# Designing a minibinder against an SseB N-terminal domain

The target, an SseB protein N-terminal domain-containing protein from Gemmataceae, poses a problem of mixed chemistry. Its strands offer backbone groups that need hydrogen-bond partners, its helices offer nonpolar side chains that need covering, and its loops carry charges. A 72-residue binder must accommodate all three.

Target sequence: MSDEIQPFVVYRIDGAQMECALWQFKDGQKALAFFLSGDAATSFKESANLGPEWKIFCPAREALLQMLKGCHEAGIGYAVLDPDLERAKRIFNIQDILSAVAE

Starting binder: SKKDEKSFVEFMEEFGGVEEEAEGKAVIMRVPLSEVKRMAAEAAEEAEEESEAELLARLLIYFFRLLRRALN

Structure prediction before any mutation:
């Protein structure tokens, strides 16, 4: 059943730009938004009215870890799983994740 | 090293997470595509056999490396 369950992100390549949907807390801090399923990512995309050129993508584990490293270096300290437009319930500290995988 | 390719979700469950409601909103971050592609080309050796999915993953890796500029 769970051979490979990896979270999805929502992105767009728009002519001259590459874009990704993230999340921002009320205090202004940003978080990476990721989703447990393609359905969850699609639902978020639709509710955010992002349009048909926005796509979903499930990166491999190593790529996702490198994306998280980039987030941390950019000052994005959190990741939120399956957020709604106005609320997030599962919040992860990126630095804690990265510290745990470092040997 | 015998780690199977566990999903990121399974991996994250080992660290827990905080089930805590927080209010917020979706935001869109963007970087110039030409800069992402330049970084990808500089890192590539001879990766003509790279699948579209592998290329996209590399572009996303470089997107987040470049994101620091977009946040300033």

All structures here are computer models, and every effect on binding is predicted from them rather than measured.

The starting binder meets the target with three helices, a strand and connecting loops. Each round edits the running best, initially this design, and is compared with it. Edited residues always belong to the binder.

## Round 1

The edits p.Glu10Asp and p.Glu19Ile alter a first-helix residue with no steady target contact and a loop residue that grazes target Lys89. Predicted binding is essentially unchanged, so the starting design stays. Neither replacement makes a lasting contact, suggesting that these positions contribute little.

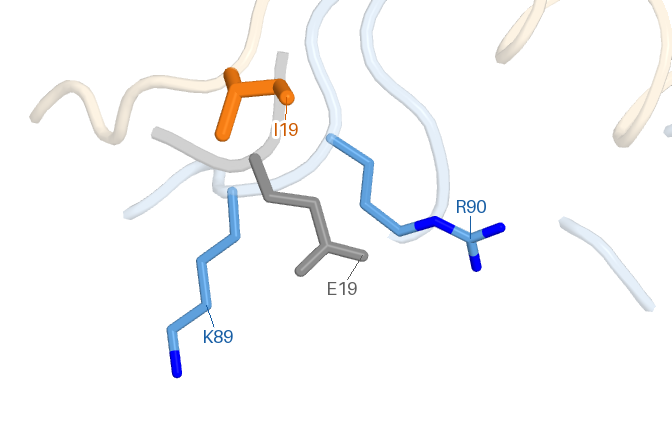
The edit p.Glu19Ile with target Lys89 and Arg90; close-ups show the old side chain in gray, the new in orange and target residues in blue. In every panel, a dashed line is a polar contact in that particular model; the text follows the consensus of the predictions, so the two can differ.

## Round 2

This round combines p.Gly17Leu, p.Lys25Glu, p.Ala26Pro and p.Phe64Leu. Gly17 brushes target Ile91 and Phe92. In the strand, Lys25 packs and pairs backbones with target Gln24, while Ala26 touches target Phe44. Phe64, in the third helix, contacts target Cys20, Leu22, Leu32, Met67, Gly70 and Cys71.

Predicted affinity increases, and all four edits enter the running best. Leu17 rests on target Phe92, Pro26 nestles against target Trp23, Phe44 and Leu85, and Glu25 keeps the backbone bond. The smaller Leu64 retains target Leu32, Met67 and Cys71. Added nonpolar packing at 17 and 26 plausibly helps, although no edit is isolated.

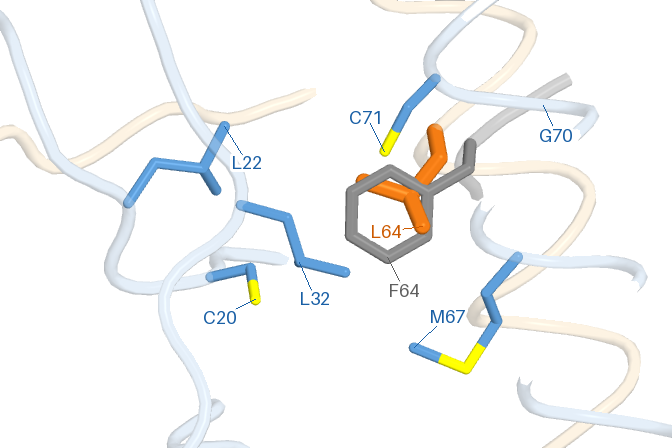
The edit p.Phe64Leu with target Cys20, Leu22, Leu32, Met67, Gly70 and Cys71.

## Round 3

Next come p.Phe11Tyr and p.Leu64Lys. Phe11, in the first helix, lies against target Ile97, Ala100 and Val101; Leu64 occupies the nonpolar patch around target Met67. Computed binding goes down sharply, and the variant is discarded. No reliable complex emerges. Burying lysine's charge is a likely cause, though the tyrosine hydroxyl may also cost something.

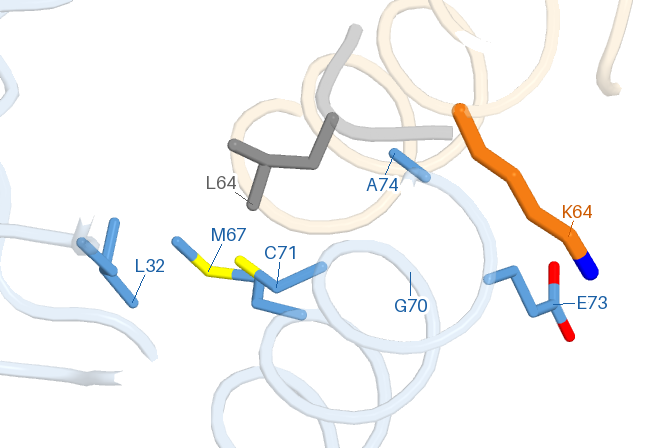
The edit p.Leu64Lys, overlaid on the earlier design's pose, with target Leu32, Met67, Gly70, Cys71, Glu73 and Ala74.

## Round 4

The edits are p.Gly16Trp, p.Gly24Ser, p.Glu25Ser and p.Leu67Lys. The backbones of Gly16, Gly24 and Glu25 hydrogen-bond to target Asn93, Glu86 and Gln24, respectively, and Leu67 touches target Ile76.

The set is predicted to destabilize the complex severely and is dropped. With no dependable pose, the cause is uncertain: the glycines may permit backbone shapes that other residues resist, and lysine is a poor partner for isoleucine.

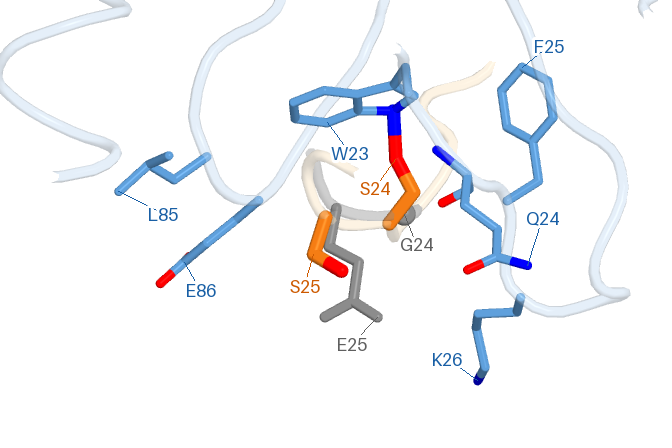
The edits p.Gly24Ser and p.Glu25Ser with target Trp23, Gln24, Phe25, Lys26, Leu85 and Glu86.

## Round 5

With p.Lys6Met and p.Phe11Leu, a loop lysine skimming target Arg61 changes alongside the ring covering target Ile97, Ala100 and Val101. Predicted binding is improved, and this variant becomes the running best.

Met6 hydrogen-bonds through its backbone to target Arg61, while Leu11 keeps only target Val101. Binder Phe8 gains target Pro7 and Phe34 but leaves Arg61. Removing a positive charge near arginine may help, as may resettling of the first helix.

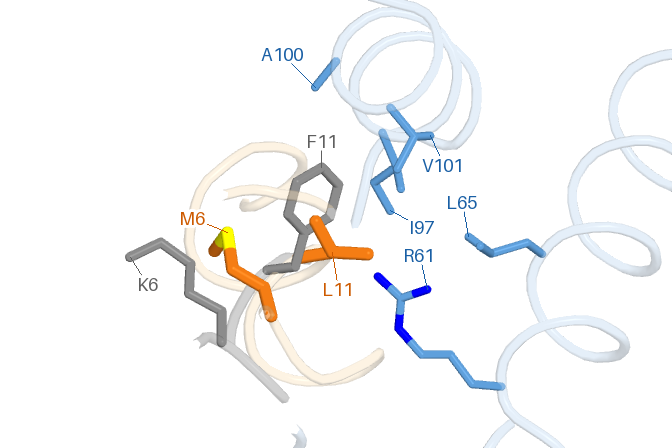
The edits p.Phe11Leu and p.Lys6Met with target Arg61, Leu65, Ile97, Ala100 and Val101.

## Round 6

Here p.Glu10His accompanies p.Glu23Lys, p.Leu64Met and p.Leu67Trp. Glu10 has no steady partner, whereas the loop residue Glu23 forms salt bridges with target Lys26 and Arg87. Leu64 sits by target Met67, and Leu67 by target Ile76.

Predicted affinity decreases, so none is kept. Lys23 loses both salt bridges, Met64 preserves leucine's contacts, and Trp67 additionally reaches target Leu22, Lys30 and Ala74. Charge reversal beside two basic residues is a plausible culprit, though tryptophan may also crowd the helix.

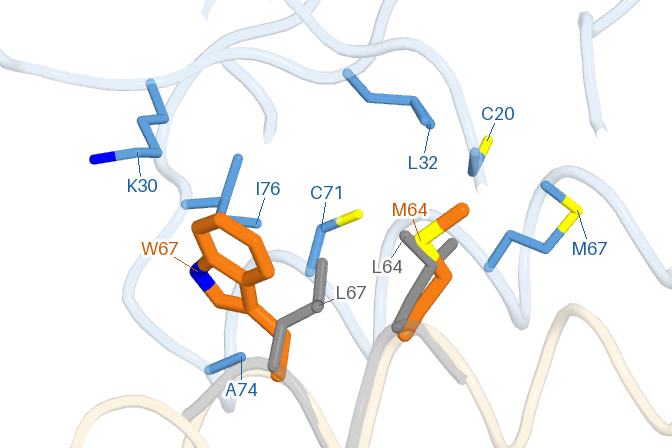
The edits p.Leu64Met and p.Leu67Trp with target Cys20, Lys30, Leu32, Met67, Cys71, Ala74 and Ile76.

## Round 7

The pair p.Phe15Tyr and p.Val31Ala changes a first-helix ring on target Ala100 and a strand residue backbone-bonded to target Met18. It is predicted to be harmless, without displacing the running best. Both contacts survive, probably because tyrosine retains the ring and alanine supplies the same backbone groups.

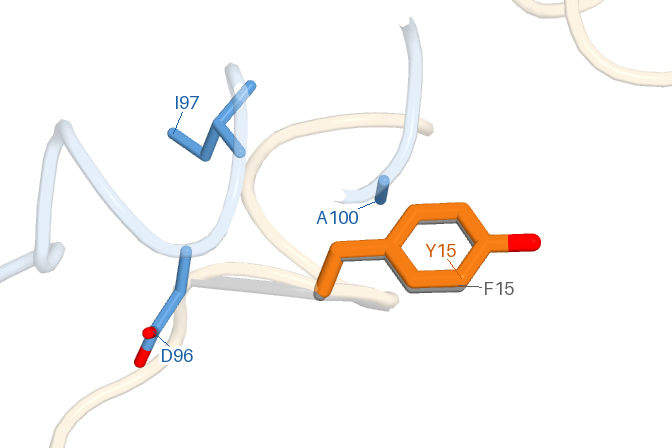
The edit p.Phe15Tyr with target Asp96, Ile97 and Ala100.

## Round 8

Now p.Phe15Tyr, again at target Ala100, joins p.Ala53Glu, where the third helix touches target Phe57. Computed binding stays about level, and the running best stands. Both partners are retained; glutamate may pack with its methylene groups while leaving its charge in water.

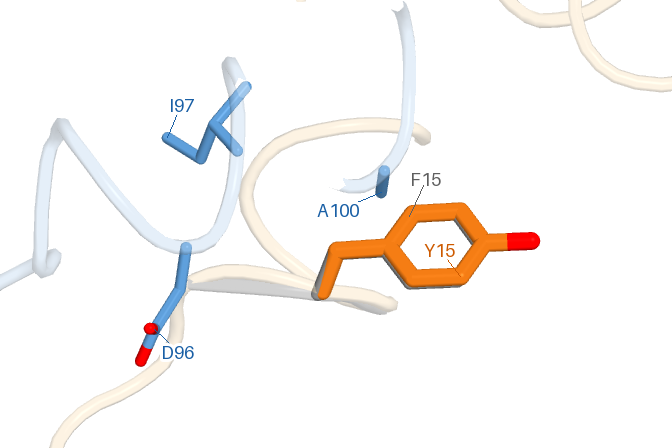
The edit p.Phe15Tyr beside target Asp96, Ile97 and Ala100.

## Round 9

This round applies p.Ala22His, p.Glu23Thr, p.Pro32Asn and p.Leu64Tyr. Ala22 touches target Phe25 and backbone-bonds to target Ala88, while Glu23 pairs with target Lys26 and Arg87. Pro32 skims target Ala16 and Gln17, and Leu64 packs around target Met67.

Predicted binding is reduced, and the edits are set aside. His22 adds target Ile91 and Tyr64 adds target Leu22, but Thr23 forms no salt bridges, and binder Leu60 and Ile61 lose target Met67. Lost charge pairing or disturbed helix packing could be responsible.

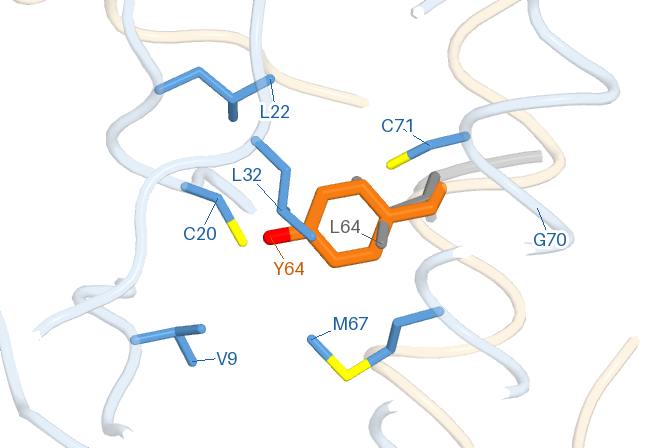
The edit p.Leu64Tyr with target Val9, Cys20, Leu22, Leu32, Met67, Gly70 and Cys71.

## Round 10

The edits are p.Ser7Gly, p.Glu13Met, p.Leu17Tyr and p.Leu56Ala. Ser7 grazes target Arg61, Glu13 forms a salt bridge with target Arg90, and both Glu13 and Leu17 touch target Phe92. In the third helix, Leu56 contacts target Tyr11 and Phe57.

Predicted affinity holds about steady, so nothing is adopted. Met13 and Tyr17 both pack against target Arg90 and Phe92, perhaps offsetting the lost salt bridge. Ala56 gives up target Tyr11, which binder Leu60 now reaches.

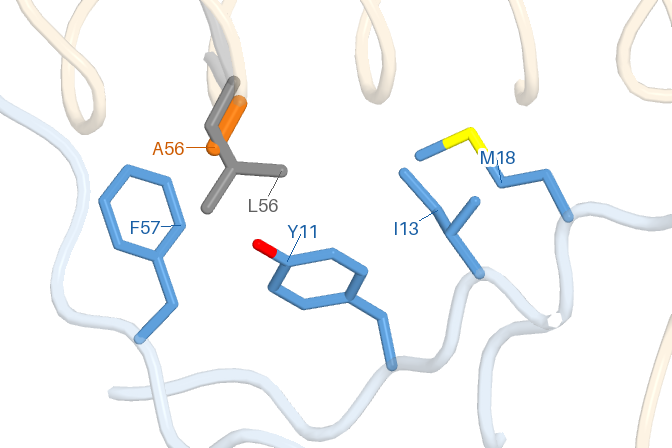
The edit p.Leu56Ala with target Tyr11, Ile13, Met18 and Phe57.

## Round 11

In the third helix, p.Leu56Met and p.Ile61Val change the residues facing target Tyr11 and Phe57, and target Ala63, Gln66 and Met67, respectively. Predicted binding is unchanged, as is the running best. Met56 gains target Ile13 while Val61 loses target Ala63, suggesting some freedom in nonpolar side-chain size here.

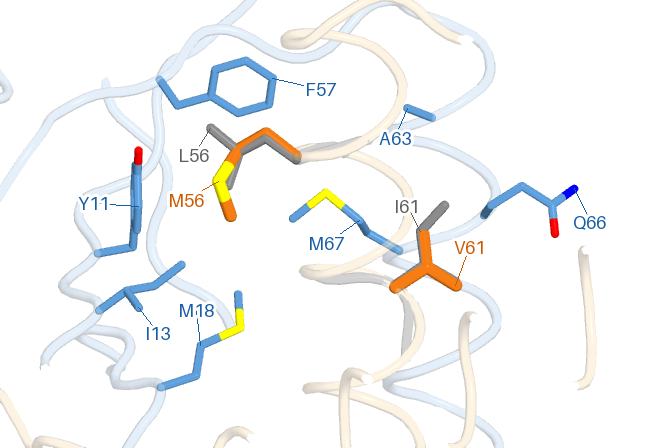
The edits p.Leu56Met and p.Ile61Val with target Tyr11, Ile13, Met18, Phe57, Ala63, Gln66 and Met67.

## Round 12

The edits p.Glu23Asp and p.Glu25Tyr affect the salt bridges to target Lys26 and Arg87 and the residue backbone-paired with target Gln24. They are predicted to be harmless but are not carried forward.

Asp23 keeps the Arg87 bridge only, and Tyr25 adds packing and another hydrogen bond to Gln24. Set beside the lysine and threonine variants, this suggests that negative charge at 23 matters more than length.

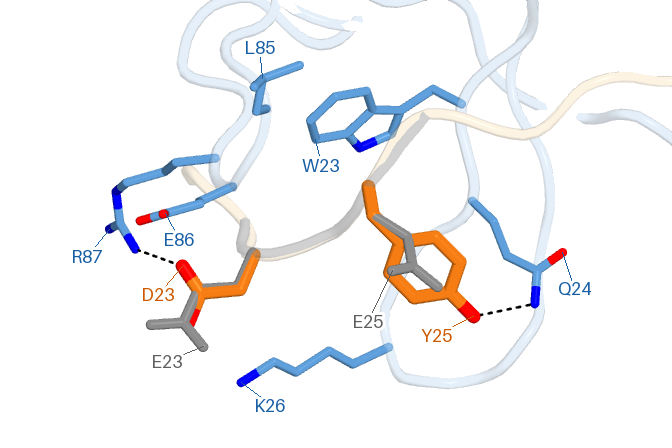
The edits p.Glu23Asp and p.Glu25Tyr with target Trp23, Gln24, Lys26, Leu85, Glu86 and Arg87.

## Round 13

Two side chains shrink in p.Val31Ala and p.Leu71Ala. Val31 backbone-bonds to target Met18, and Leu71 ends the third helix against target Lys30 and Ile76. Computed binding hardly moves, leaving the running best in place. Ala31 keeps its bond, while Ala71 has no steady contact, so packing at this helix tip appears dispensable.

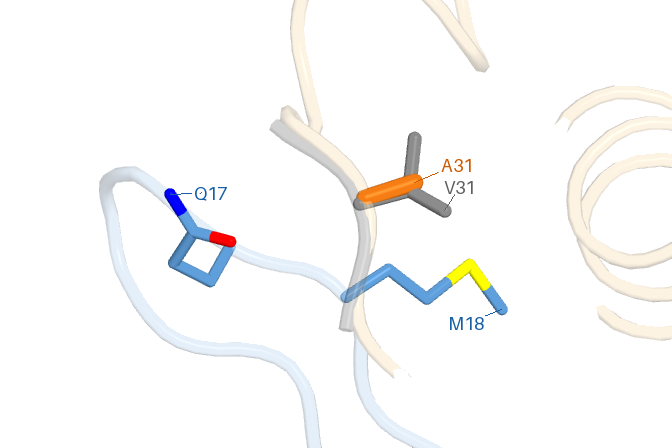
The edit p.Val31Ala with target Gln17 and Met18.

## Round 14

This round introduces p.Leu11Phe, p.Phe15Tyr, p.Val18Pro and p.Ala57Tyr. Leu11, Phe15 and Ala57 touch target Val101, Ala100 and Phe57, respectively. The loop residue Val18 backbone-bonds to target Ile91 and packs against target Ile91 and Phe92.

Predicted affinity decreases steeply, and the variant is rejected. Pro18 has no stable contact, and binder Leu17 takes over the Ile91 bond. Tyr57 shifts to target Ala63, and binder Lys3 and Met6 lose their bonds to target Arg61. Proline, lacking a backbone NH, is a natural suspect, but the bulkier residues at 11 and 57 may contribute.

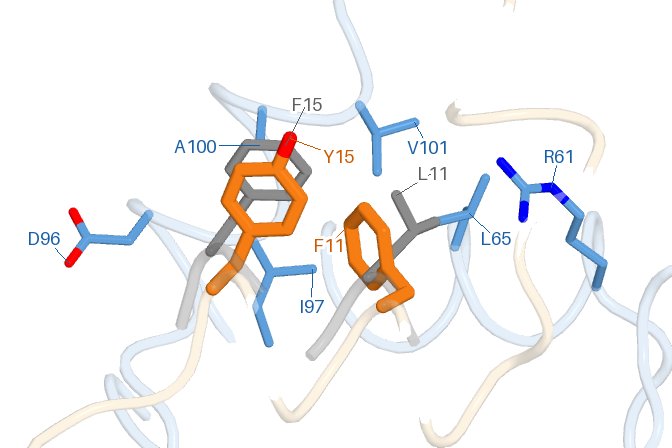
The edits p.Leu11Phe and p.Phe15Tyr with target Arg61, Leu65, Asp96, Ile97, Ala100 and Val101.

## Round 15

Alongside p.Phe15Tyr at target Ala100, p.Phe63Gly removes a third-helix ring lying across target Met18, Glu19 and Cys20. Computed binding goes down, and the pair is dropped. Gly63 only brushes Met18. Because Tyr15 is tolerated in rounds 7 and 8, the likelier cause is glycine, which uncovers the target strand and tends to weaken helices.

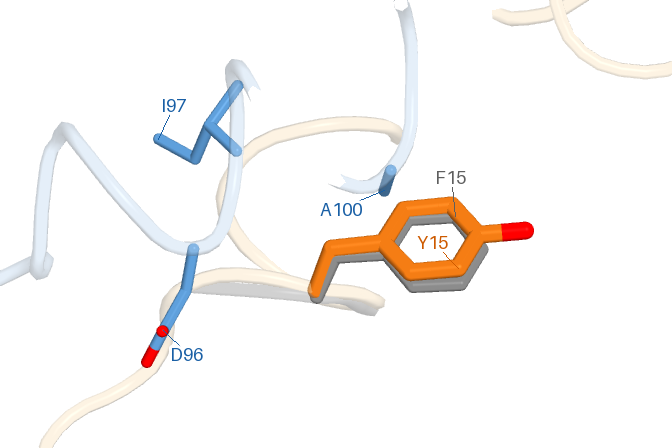
The edit p.Phe15Tyr near target Asp96, Ile97 and Ala100.

## Round 16

Here p.Phe15Tyr and p.Ala53Glu, facing target Ala100 and Phe57, join p.Phe63Asn and p.Ala70Val. Phe63 covers target Met18 through Cys20; Ala70 has no steady contact. The combination is predicted to be harmful and is not retained.

Asn63 reaches only Met18, and binder Met29 loses its backbone bond to Cys20. The first two edits are neutral together in round 8, and Val70 stays off the target, so losing the ring is again the likeliest explanation.

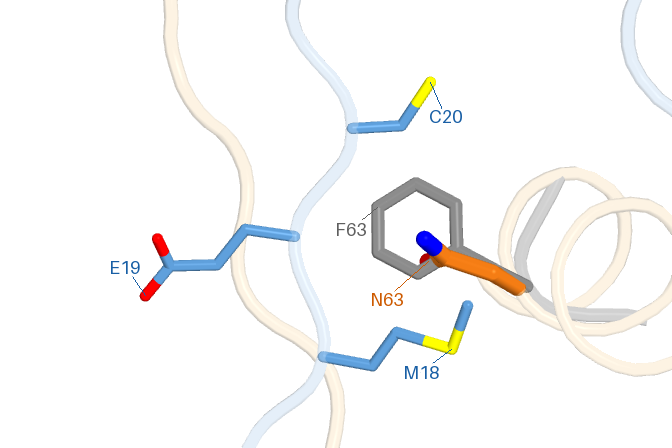
The edit p.Phe63Asn with target Met18, Glu19 and Cys20.

## Round 17

The edits p.Lys3Arg and p.Leu33Arg introduce two arginines. Lys3, near the N-terminus, hydrogen-bonds to target Arg61 and Ala100. Leu33, in the second helix, packs against target Ile13 and Gln17 and backbone-bonds to target Ala16.

Predicted binding is reduced, so the running best remains. Arg3 loses both hydrogen bonds, while Arg33 keeps leucine's contacts. The missing bonds may explain the decline, as may a charge beside target Ile13.

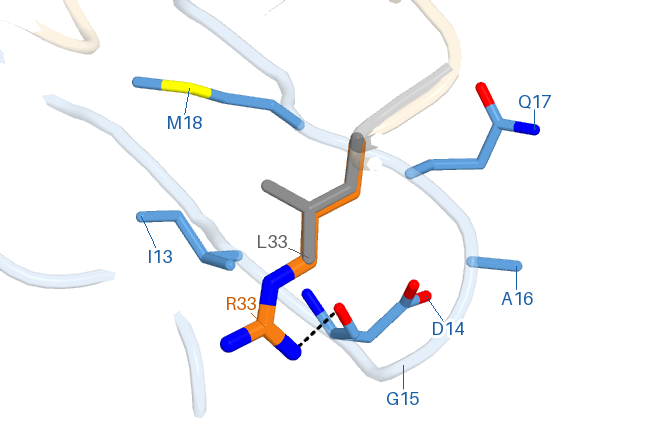
The edit p.Leu33Arg with target Ile13, Asp14, Gly15, Ala16, Gln17 and Met18.

## What the predictions favor

The best design overall comes from round 5 and carries p.Lys6Met, p.Phe11Leu, p.Gly17Leu, p.Lys25Glu, p.Ala26Pro and p.Phe64Leu. Its predicted binding is improved over the start, and its interface is modelled with confidence.

Final binder: SKKDEMSFVELMEEFGLVEEEAEGEPVIMRVPLSEVKRMAAEAAEEAEEESEAELLARLLIYFLRLLRRALN

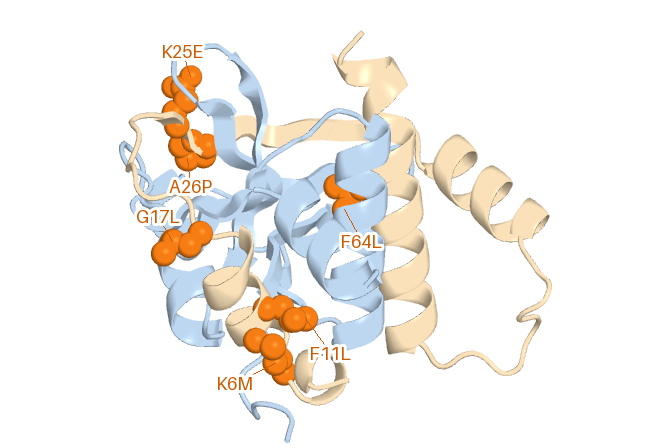
The whole final complex, with the target pale blue, the binder pale orange and side chains that differ from the start as orange spheres.

The predictions favor a binder whose residues 25 to 31 pair with the target strand from Gln24 to Met18, and whose preceding loop keeps backbone bonds to target Ile91, Ala88 and Glu86. Binder position 23 suits an acidic residue facing target Lys26 and Arg87.

Nonpolar packing supplies much of the rest: binder Phe63 over target Met18 to Cys20, leucines at 64 and 67 against target Met67 and Ile76, Pro26 against target Trp23 and Phe44, and Leu17 on target Phe92. Met6 and Leu11 are favored together near target Arg61 and Val101. Binder positions 15, 31, 56 and 71 allow some latitude.

Although the evidence comes from combined edits, the predictions argue against small or polar residues at binder position 63, lysine at 64 or 67, loss of the acid at 23, proline at 18, replacing Gly16 and Gly24 together, and the arginine pair at 3 and 33.